Side-chain swaps in a minibinder against an Actinomycetes carrier domain

The site on this carrier domain-containing protein from Actinomycetes mixes exposed hydrocarbon side chains with hydroxyls, backbone groups and charges. A binder has to cover the greasy parts without stripping water from polar atoms that it cannot pair. The structures and outcomes for this 94-residue minibinder all come from computation, and none has been measured.

Target sequence: MDTANAPVPESHDELIEQLRQYLSSITSTELGPDDDYFTLGLVSSLRALEIVTYIEGSHDVVVEVEDLDLDNFRTAARVAGFIRRKRGEQLRATDGASP

Starting binder sequence: PSKESFRLLQKNFYLFAQLYENKAEIASAEGKGKEDFQKILQDFMDELKEARKEVPGFDEIFDKFEKKAPEYYEKVDSAEKMKEFLRFVRSVVS

Predicted complex (target, then binder):
């Protein structure tokens, strides 16, 4: 564990802002929270995988193949909603789930 | 190839399919024609060649995609035809 403990955002809005900053950086484009960076053509498939991998590592969620729906990831706001839903599901799951 | 490598391959091609379905839907909503859908499929084929360089050990899977894609190139004139091809892509890596 010992790279940094990223603080849990105090609110949904803070999570959105953190994701907006990350997505703006990786696309080299200033994005608002509802800007659809897939429809804008800003990412390749390999870049999209990088984004998913970042979400898994930085927010301690597991993105399964069944979760790979563009609607989950197309904006910072949607990624934030996805993260909150997955964290809620994982917190209710029994011990022993693998990452 | 490992289970982890295959899961990464699955994720990559599911994202490929999602991205290219999105491109096809935008083109359809804009009233685009056959040449535009052929361009989308060509862009998929170009991206496939680049992805193959990054994922050794799965040549048989990439061969299937590279064999099938040109067959669809001649037919693709709508989002529905593009989605048909992308369903094949998902089925190969399921």
């Amino acid at each position: 564990m010992d790279t940094a403990n990223a603080p849990v955002p105090e609110s949904h809005d803070e999570l959105i802002e953190q994701l907006r900053q990350y997505l703006s950086s990786i696309t080299s484009t200033e994005l608002g929270p509802d800007d659809d960076y897939f429809t804008l053509g800003l990412v390749s498939s390999l870049r999209a995988l990088e984004i998913v991998t970042y979400i898994e590592g930085s927010h301690d969620v597991v993105v399964e193949v069944e979760d790979l729906d563009l609607d989950n990831f197309r904006t910072a706001a949607r990624v934030a909603g996805f993260i909150r839903r997955k964290r809620g599901e994982q917190l209710r799951a029994t011990d022993g789930a693998s990452p | 190839p490992s289970k982890e490598s295959f899961r990464l391959l699955q994720k990559n091609f599911y994202l490929f399919a999602q991205l290219y379905e999105n491109k096809a839907e935008i083109a359809s909503a804009e009233g685009k024609g056959k040449e535009d859908f052929q361009k989308i499929l060509q862009d998929f084929m170009d991206e496939l060649k680049e992805a193959r360089k990054e994922v050794p050990g799965f040549d048989e899977i990439f061969d299937k995609f590279e064999k099938k894609a040109p067959e669809y190139y001649e037919k693709v004139d709508s989002a529905e035809k593009m989605k048909e091809f992308l369903r094949f892509v998902r089925s190969v890596v399921s």

Each mutant is made from the current lead, initially the starting binder, and ranked against it. Swaps are always in the binder, and target residues are labelled as such.

K11F replaces a helix 1 lysine that forms a salt bridge with target E56, hydrogen bonds to the target V63 backbone and rests on target L68. On a quick pass, the prediction seems binding-neutral, so the lead stays. The ring lies against target V52 and L68, while binder R7 takes over the bridge to target E56, which may offset the lost lysine.

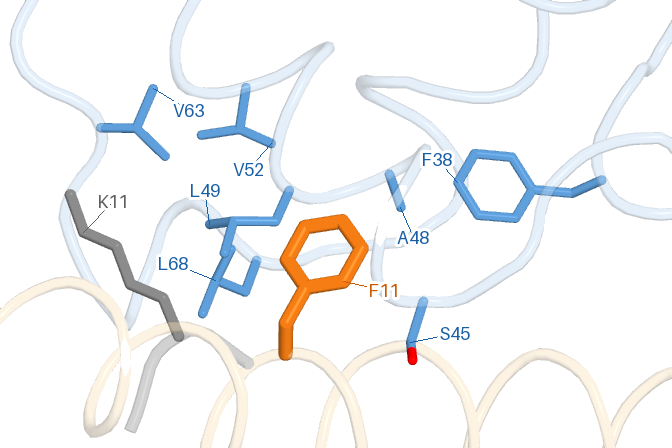
K11F, with the old side chain in gray, the new one in orange and target residues, including V52, V63 and L68, in blue. Only one of the repeated predictions is pictured each time, with dashes for its possible hydrogen bonds; the text goes by what most predictions agree on, which may be fewer bonds.

L19I alters a helix 1 leucine that sits against target F38 and S45. If tested, it is predicted to come out ahead, and it becomes the current lead. Isoleucine keeps the same partners, and binder R7 gains a salt bridge to target E64. Branching nearer the backbone may fit better, though the contacts do not show why.

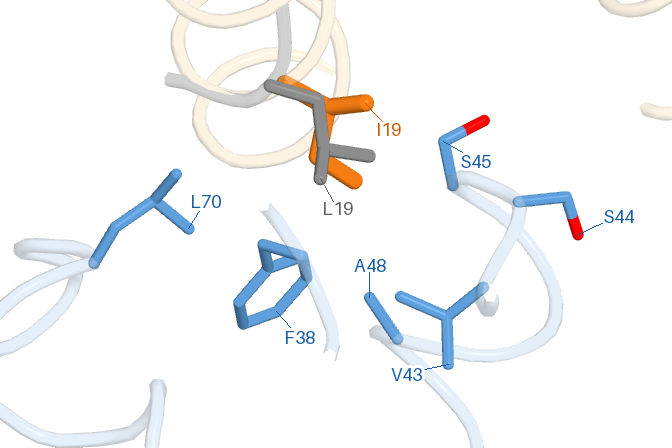
L19I beside target F38, S45 and L70.

E47R reverses the charge of a helix 2 glutamate that touches target S44 and hydrogen bonds to the side chain and backbone of target S45. With this swap, predicted affinity will probably fall sharply. No reliable bound arrangement emerges, plausibly because arginine cannot accept hydrogen bonds as a carboxylate does.

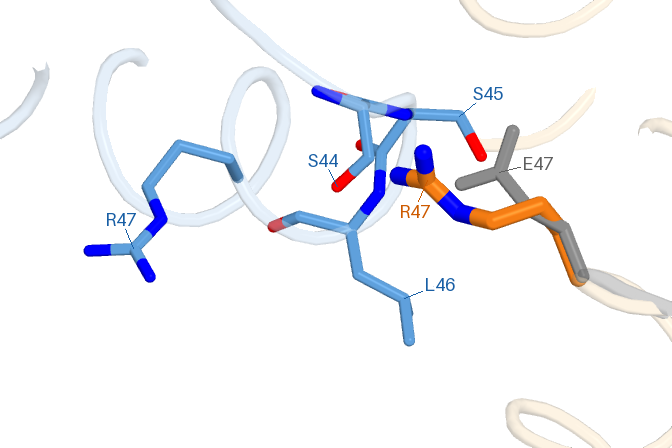
E47R laid onto the lead's pose, near target S44, S45 and L46.

I19K puts lysine where isoleucine meets target F38 and S45. In this model, it appears to leave the binder far worse at binding. The mutant cannot be placed with confidence, and burying a charge beside an aromatic ring is the likely cost.

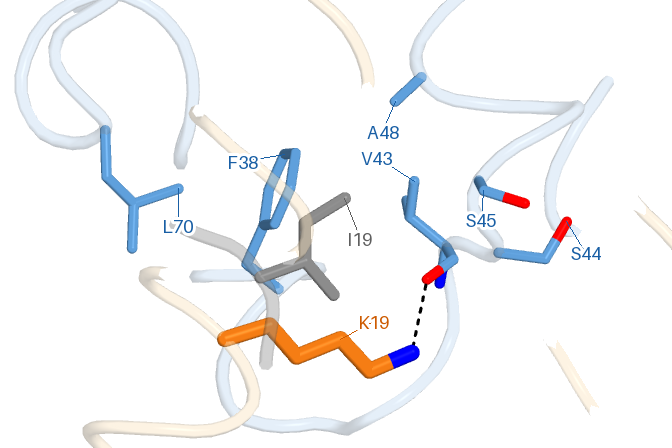
I19K near target F38, S45 and A48.

L8V, L15M and E50L come together. On helix 1, L8 touches target L49, and L15 touches target A48, L49 and L68; on helix 2, E50 grazes target L46. At first look, the set seems to hurt predicted binding. V8 loses steady contact, M15 meets target A48 and F73, and L50 stays marginal. Uncovering the target's leucines may be responsible, but no single swap can be blamed.

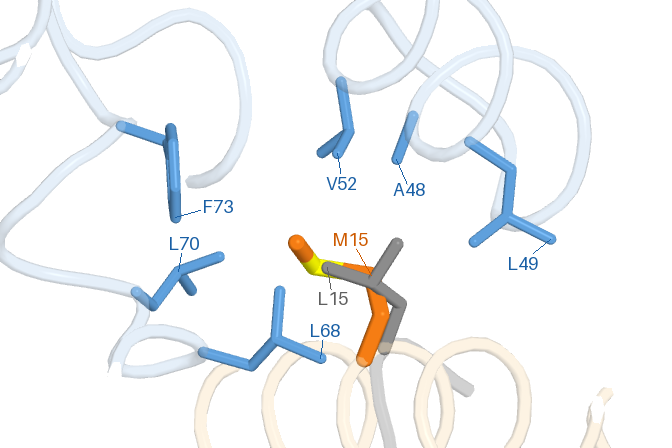
L15M among target A48, L49, L68 and F73.

Q10F changes a helix 1 glutamine that brushes target V65, while I19L restores leucine against target F38 and S45. In a test, the pair is expected to finish far behind the current lead. The model finds no convincing complex. Since the starting binder docks with L19, suspicion falls on the bulky ring at position 10, on top of losing the preferred isoleucine.

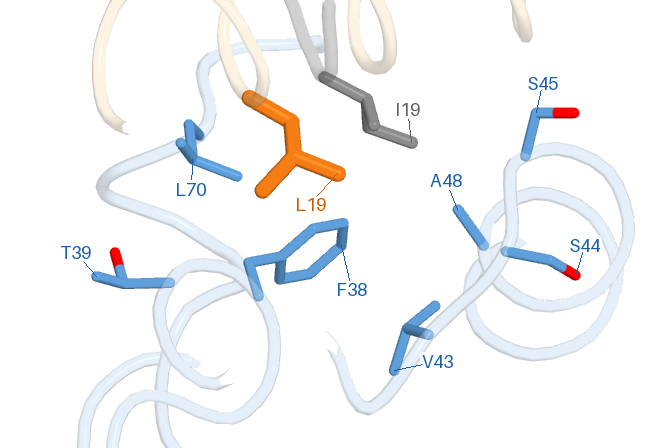
I19L beside target F38, S45 and L70.

E47S shortens the glutamate that hydrogen bonds to target S45. In that event, computed affinity will probably drop steeply. No dependable pose results. Serine is likely too short to make the same bonds, suggesting that polarity alone is insufficient here.

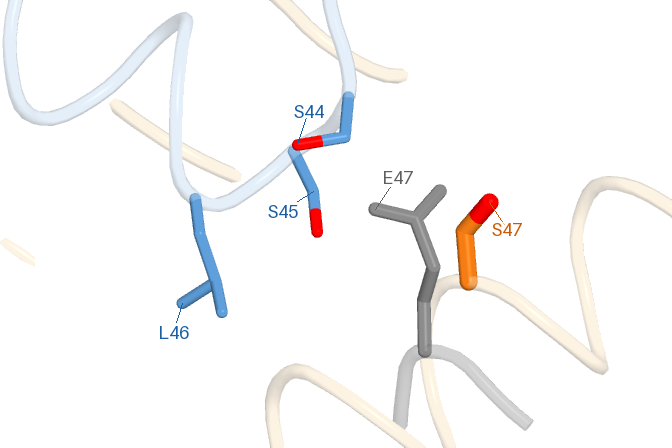
E47S near target S44, S45 and L46.

K11F, Q18M and E50D replace the lysine paired with target E56, a helix 1 glutamine bonded to the backbone of target L68 and L70, and the glutamate skimming target L46. The modelled mutant appears no better or worse at binding and is not kept. F11 covers target V52, V63, V65 and L68, and M18 reaches target F38 and F73. D50 has no steady partner, and binder L8 and N12 leave target L49. New nonpolar contact may roughly repay what is lost.

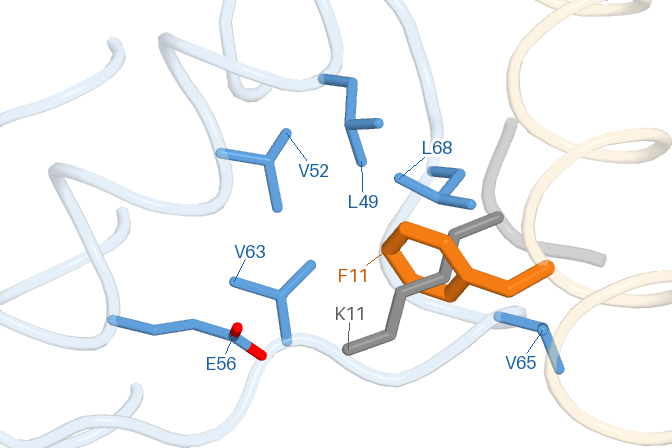
K11F among target V52, E56, V63, V65 and L68.

N12L, L15Y and A51L alter a helix 1 asparagine on target L49, the leucine on target A48, L49 and L68, and a helix 2 alanine just reaching target L46. A quick reading of the prediction is that binding suffers badly. No trustworthy pose remains. Tyrosine may crowd the leucine's nonpolar seat, though either other swap could contribute.

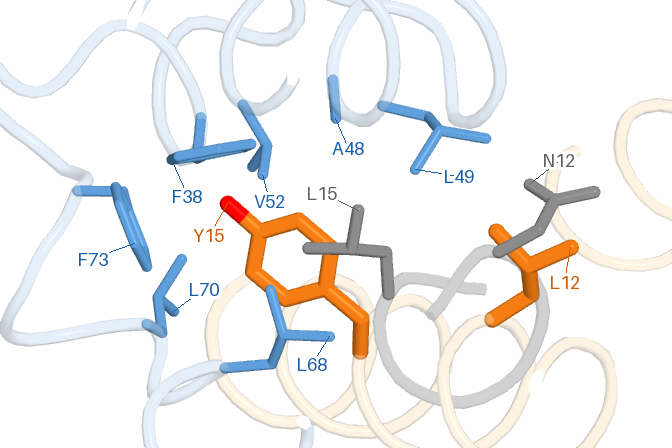
L15Y and N12L near target A48, L49, V52 and L68.

F16M changes a helix 1 ring lying on target S45, and A51V enlarges the alanine at the edge of target L46. If tested, this mutant is predicted to come out far ahead, and both swaps are carried forward. M16 stays on target S45, V51 settles against target L46, and binder N12 gains a hydrogen bond to target S45. Valine may fill a gap while flexible methionine makes room around the serine, but their shares are unresolved.

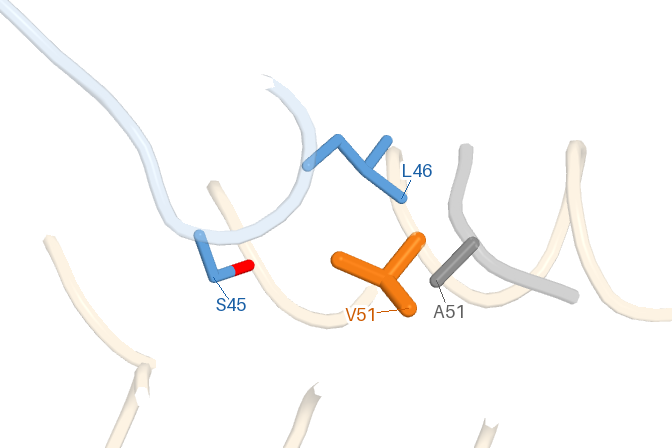
A51V beside target S45 and L46.

Y14D replaces a helix 1 tyrosine covering target V65 and L68, and V51Y replaces the valine on target L46. Given both, modelled affinity will probably decrease greatly. D14 hardly reaches target L68, Y51 still meets target L46, and binder N22 loses its bond to target T39. Aspartate likely suits the greasy patch poorly, and tyrosine may be too large at 51.

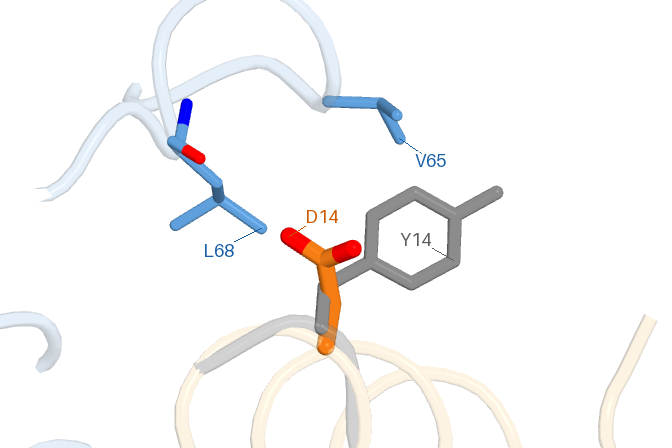
Y14D beside target V65 and L68.

Q18G removes a side chain that touches target D69 and L70 and bonds to the latter's backbone; V55F and S78N change loop residues with no steady target contact. In this model, the binder appears better at binding, and all three swaps join the current lead. G18 only skims target L70, F55 brushes target L46 and L49, and N78 stays clear. Binder I19 now reaches target L70, so helix 1 may sit closer, although no swap can be credited alone.

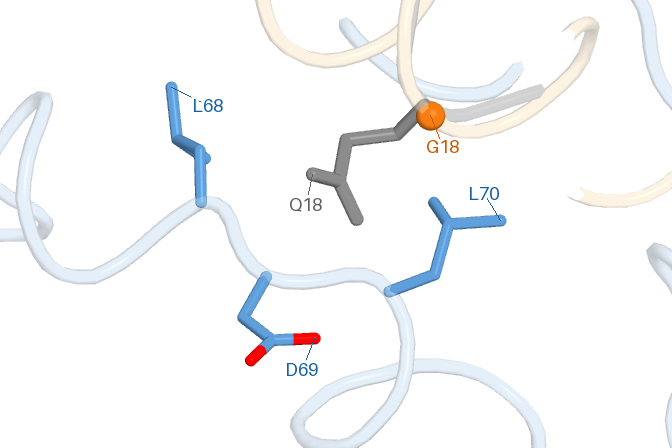
Q18G near target L68, D69 and L70.

R7H, G18F and I19V, all on helix 1, change the arginine bridging to target E64, the glycine near target L70, and the isoleucine on target F38, S45 and L70. On a quick pass, they seem very harmful to predicted binding. H7 loses the bridge, F18 lies across target L68, D69 and L70, and V19 keeps only target F38. The ring may prop the helix away while the shorter residues give up contact.

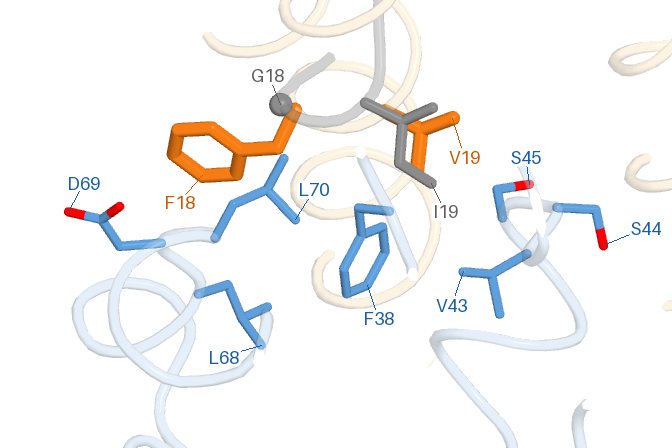
I19V and G18F near target F38, S45, L68 and L70.

N22L replaces a helix 1 asparagine that hydrogen bonds to target T39 and R74 and touches target L70. If tested, it is expected to trail the current lead by a wide margin. Its placement on the target becomes uncertain. Leucine is similar in size but its side chain cannot hydrogen bond, which points to a need for the amide.

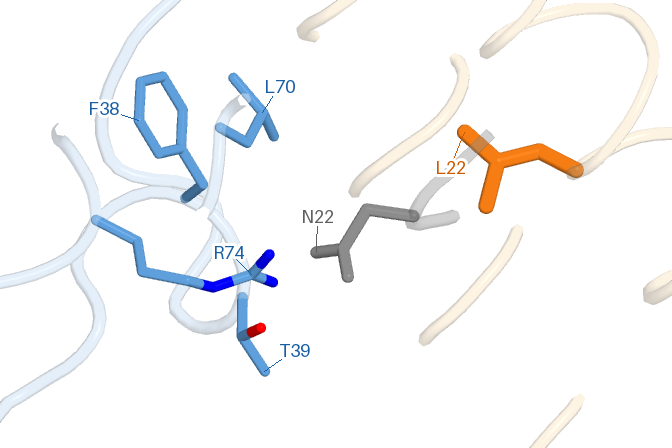
N22L laid onto the lead's pose, near target T39, L70 and R74.

K11L changes the lysine contacting target L49, E56, V63 and L68, and E54V changes a helix 2 glutamate resting on target L46. With these swaps, predicted affinity will probably stay put, and neither is kept. The nonpolar contacts at both positions persist, and binder R7 switches from target E64 to E56, perhaps again standing in for the lysine.

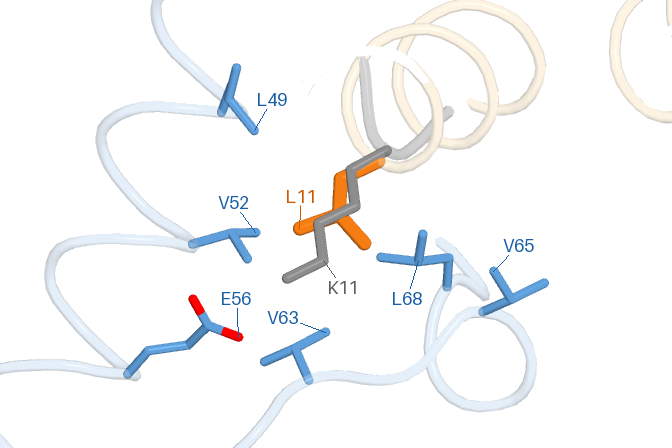
K11L among target L49, E56 and L68.

Q10R, G18A and K64E alter the glutamine on target V65, the glycine by target L70, and a helix 3 lysine without steady target contact. The model leaves binding about where it was, and the lead is unchanged. R10 keeps target V65 and A18 meets target L70, while binder I19 loses that leucine and binder R7 loses its salt bridge. Small gains and losses may cancel.

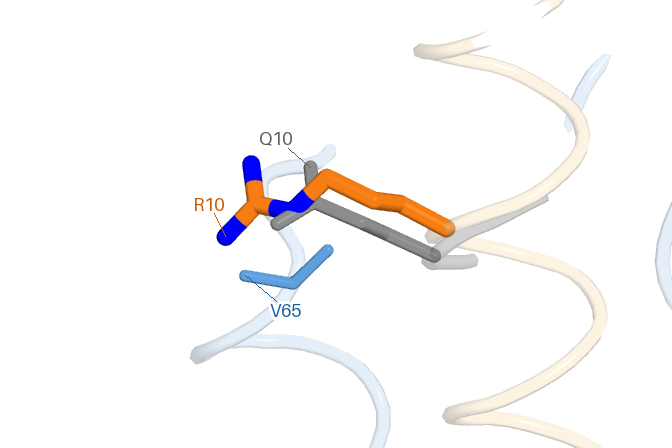
Q10R beside target V65.

The best design of the series carries F16M, Q18G, L19I, A51V, V55F and S78N. It ranks far above the start, with a confidently predicted interface.

Its sequence: PSKESFRLLQKNFYLMAGIYENKAEIASAEGKGKEDFQKILQDFMDELKEVRKEFPGFDEIFDKFEKKAPEYYEKVDNAEKMKEFLRFVRSVVS

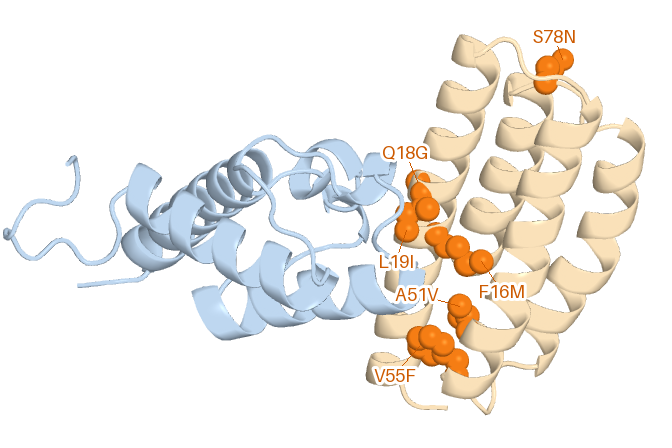
The whole final complex, with the target in pale blue, the binder in pale orange and side chains that differ from the start as orange spheres.

The predictions favor a binder whose helix 1 lays nonpolar side chains along the target: Y14 over target V65 and L68, L15 among target A48, L49, V52 and L68, and isoleucine at 19 against target F38, S45 and L70. They also favor well-matched polar groups, with asparagine at 22 for target T39 and R74 and glutamate at 47 for target S45. Methionine at 16 by target S45, valine at 51 on target L46 and a small residue at 18 fare well, though only as parts of combined swaps. Binder position 11 accepts lysine or a hydrophobic residue.

The clearest things to avoid in the binder are lysine at 19 and loss of the hydrogen bonds at 22 or 47. On less direct evidence, the predictions also disfavor aspartate at 14 and aromatic rings at 10, 15, 18 or 51.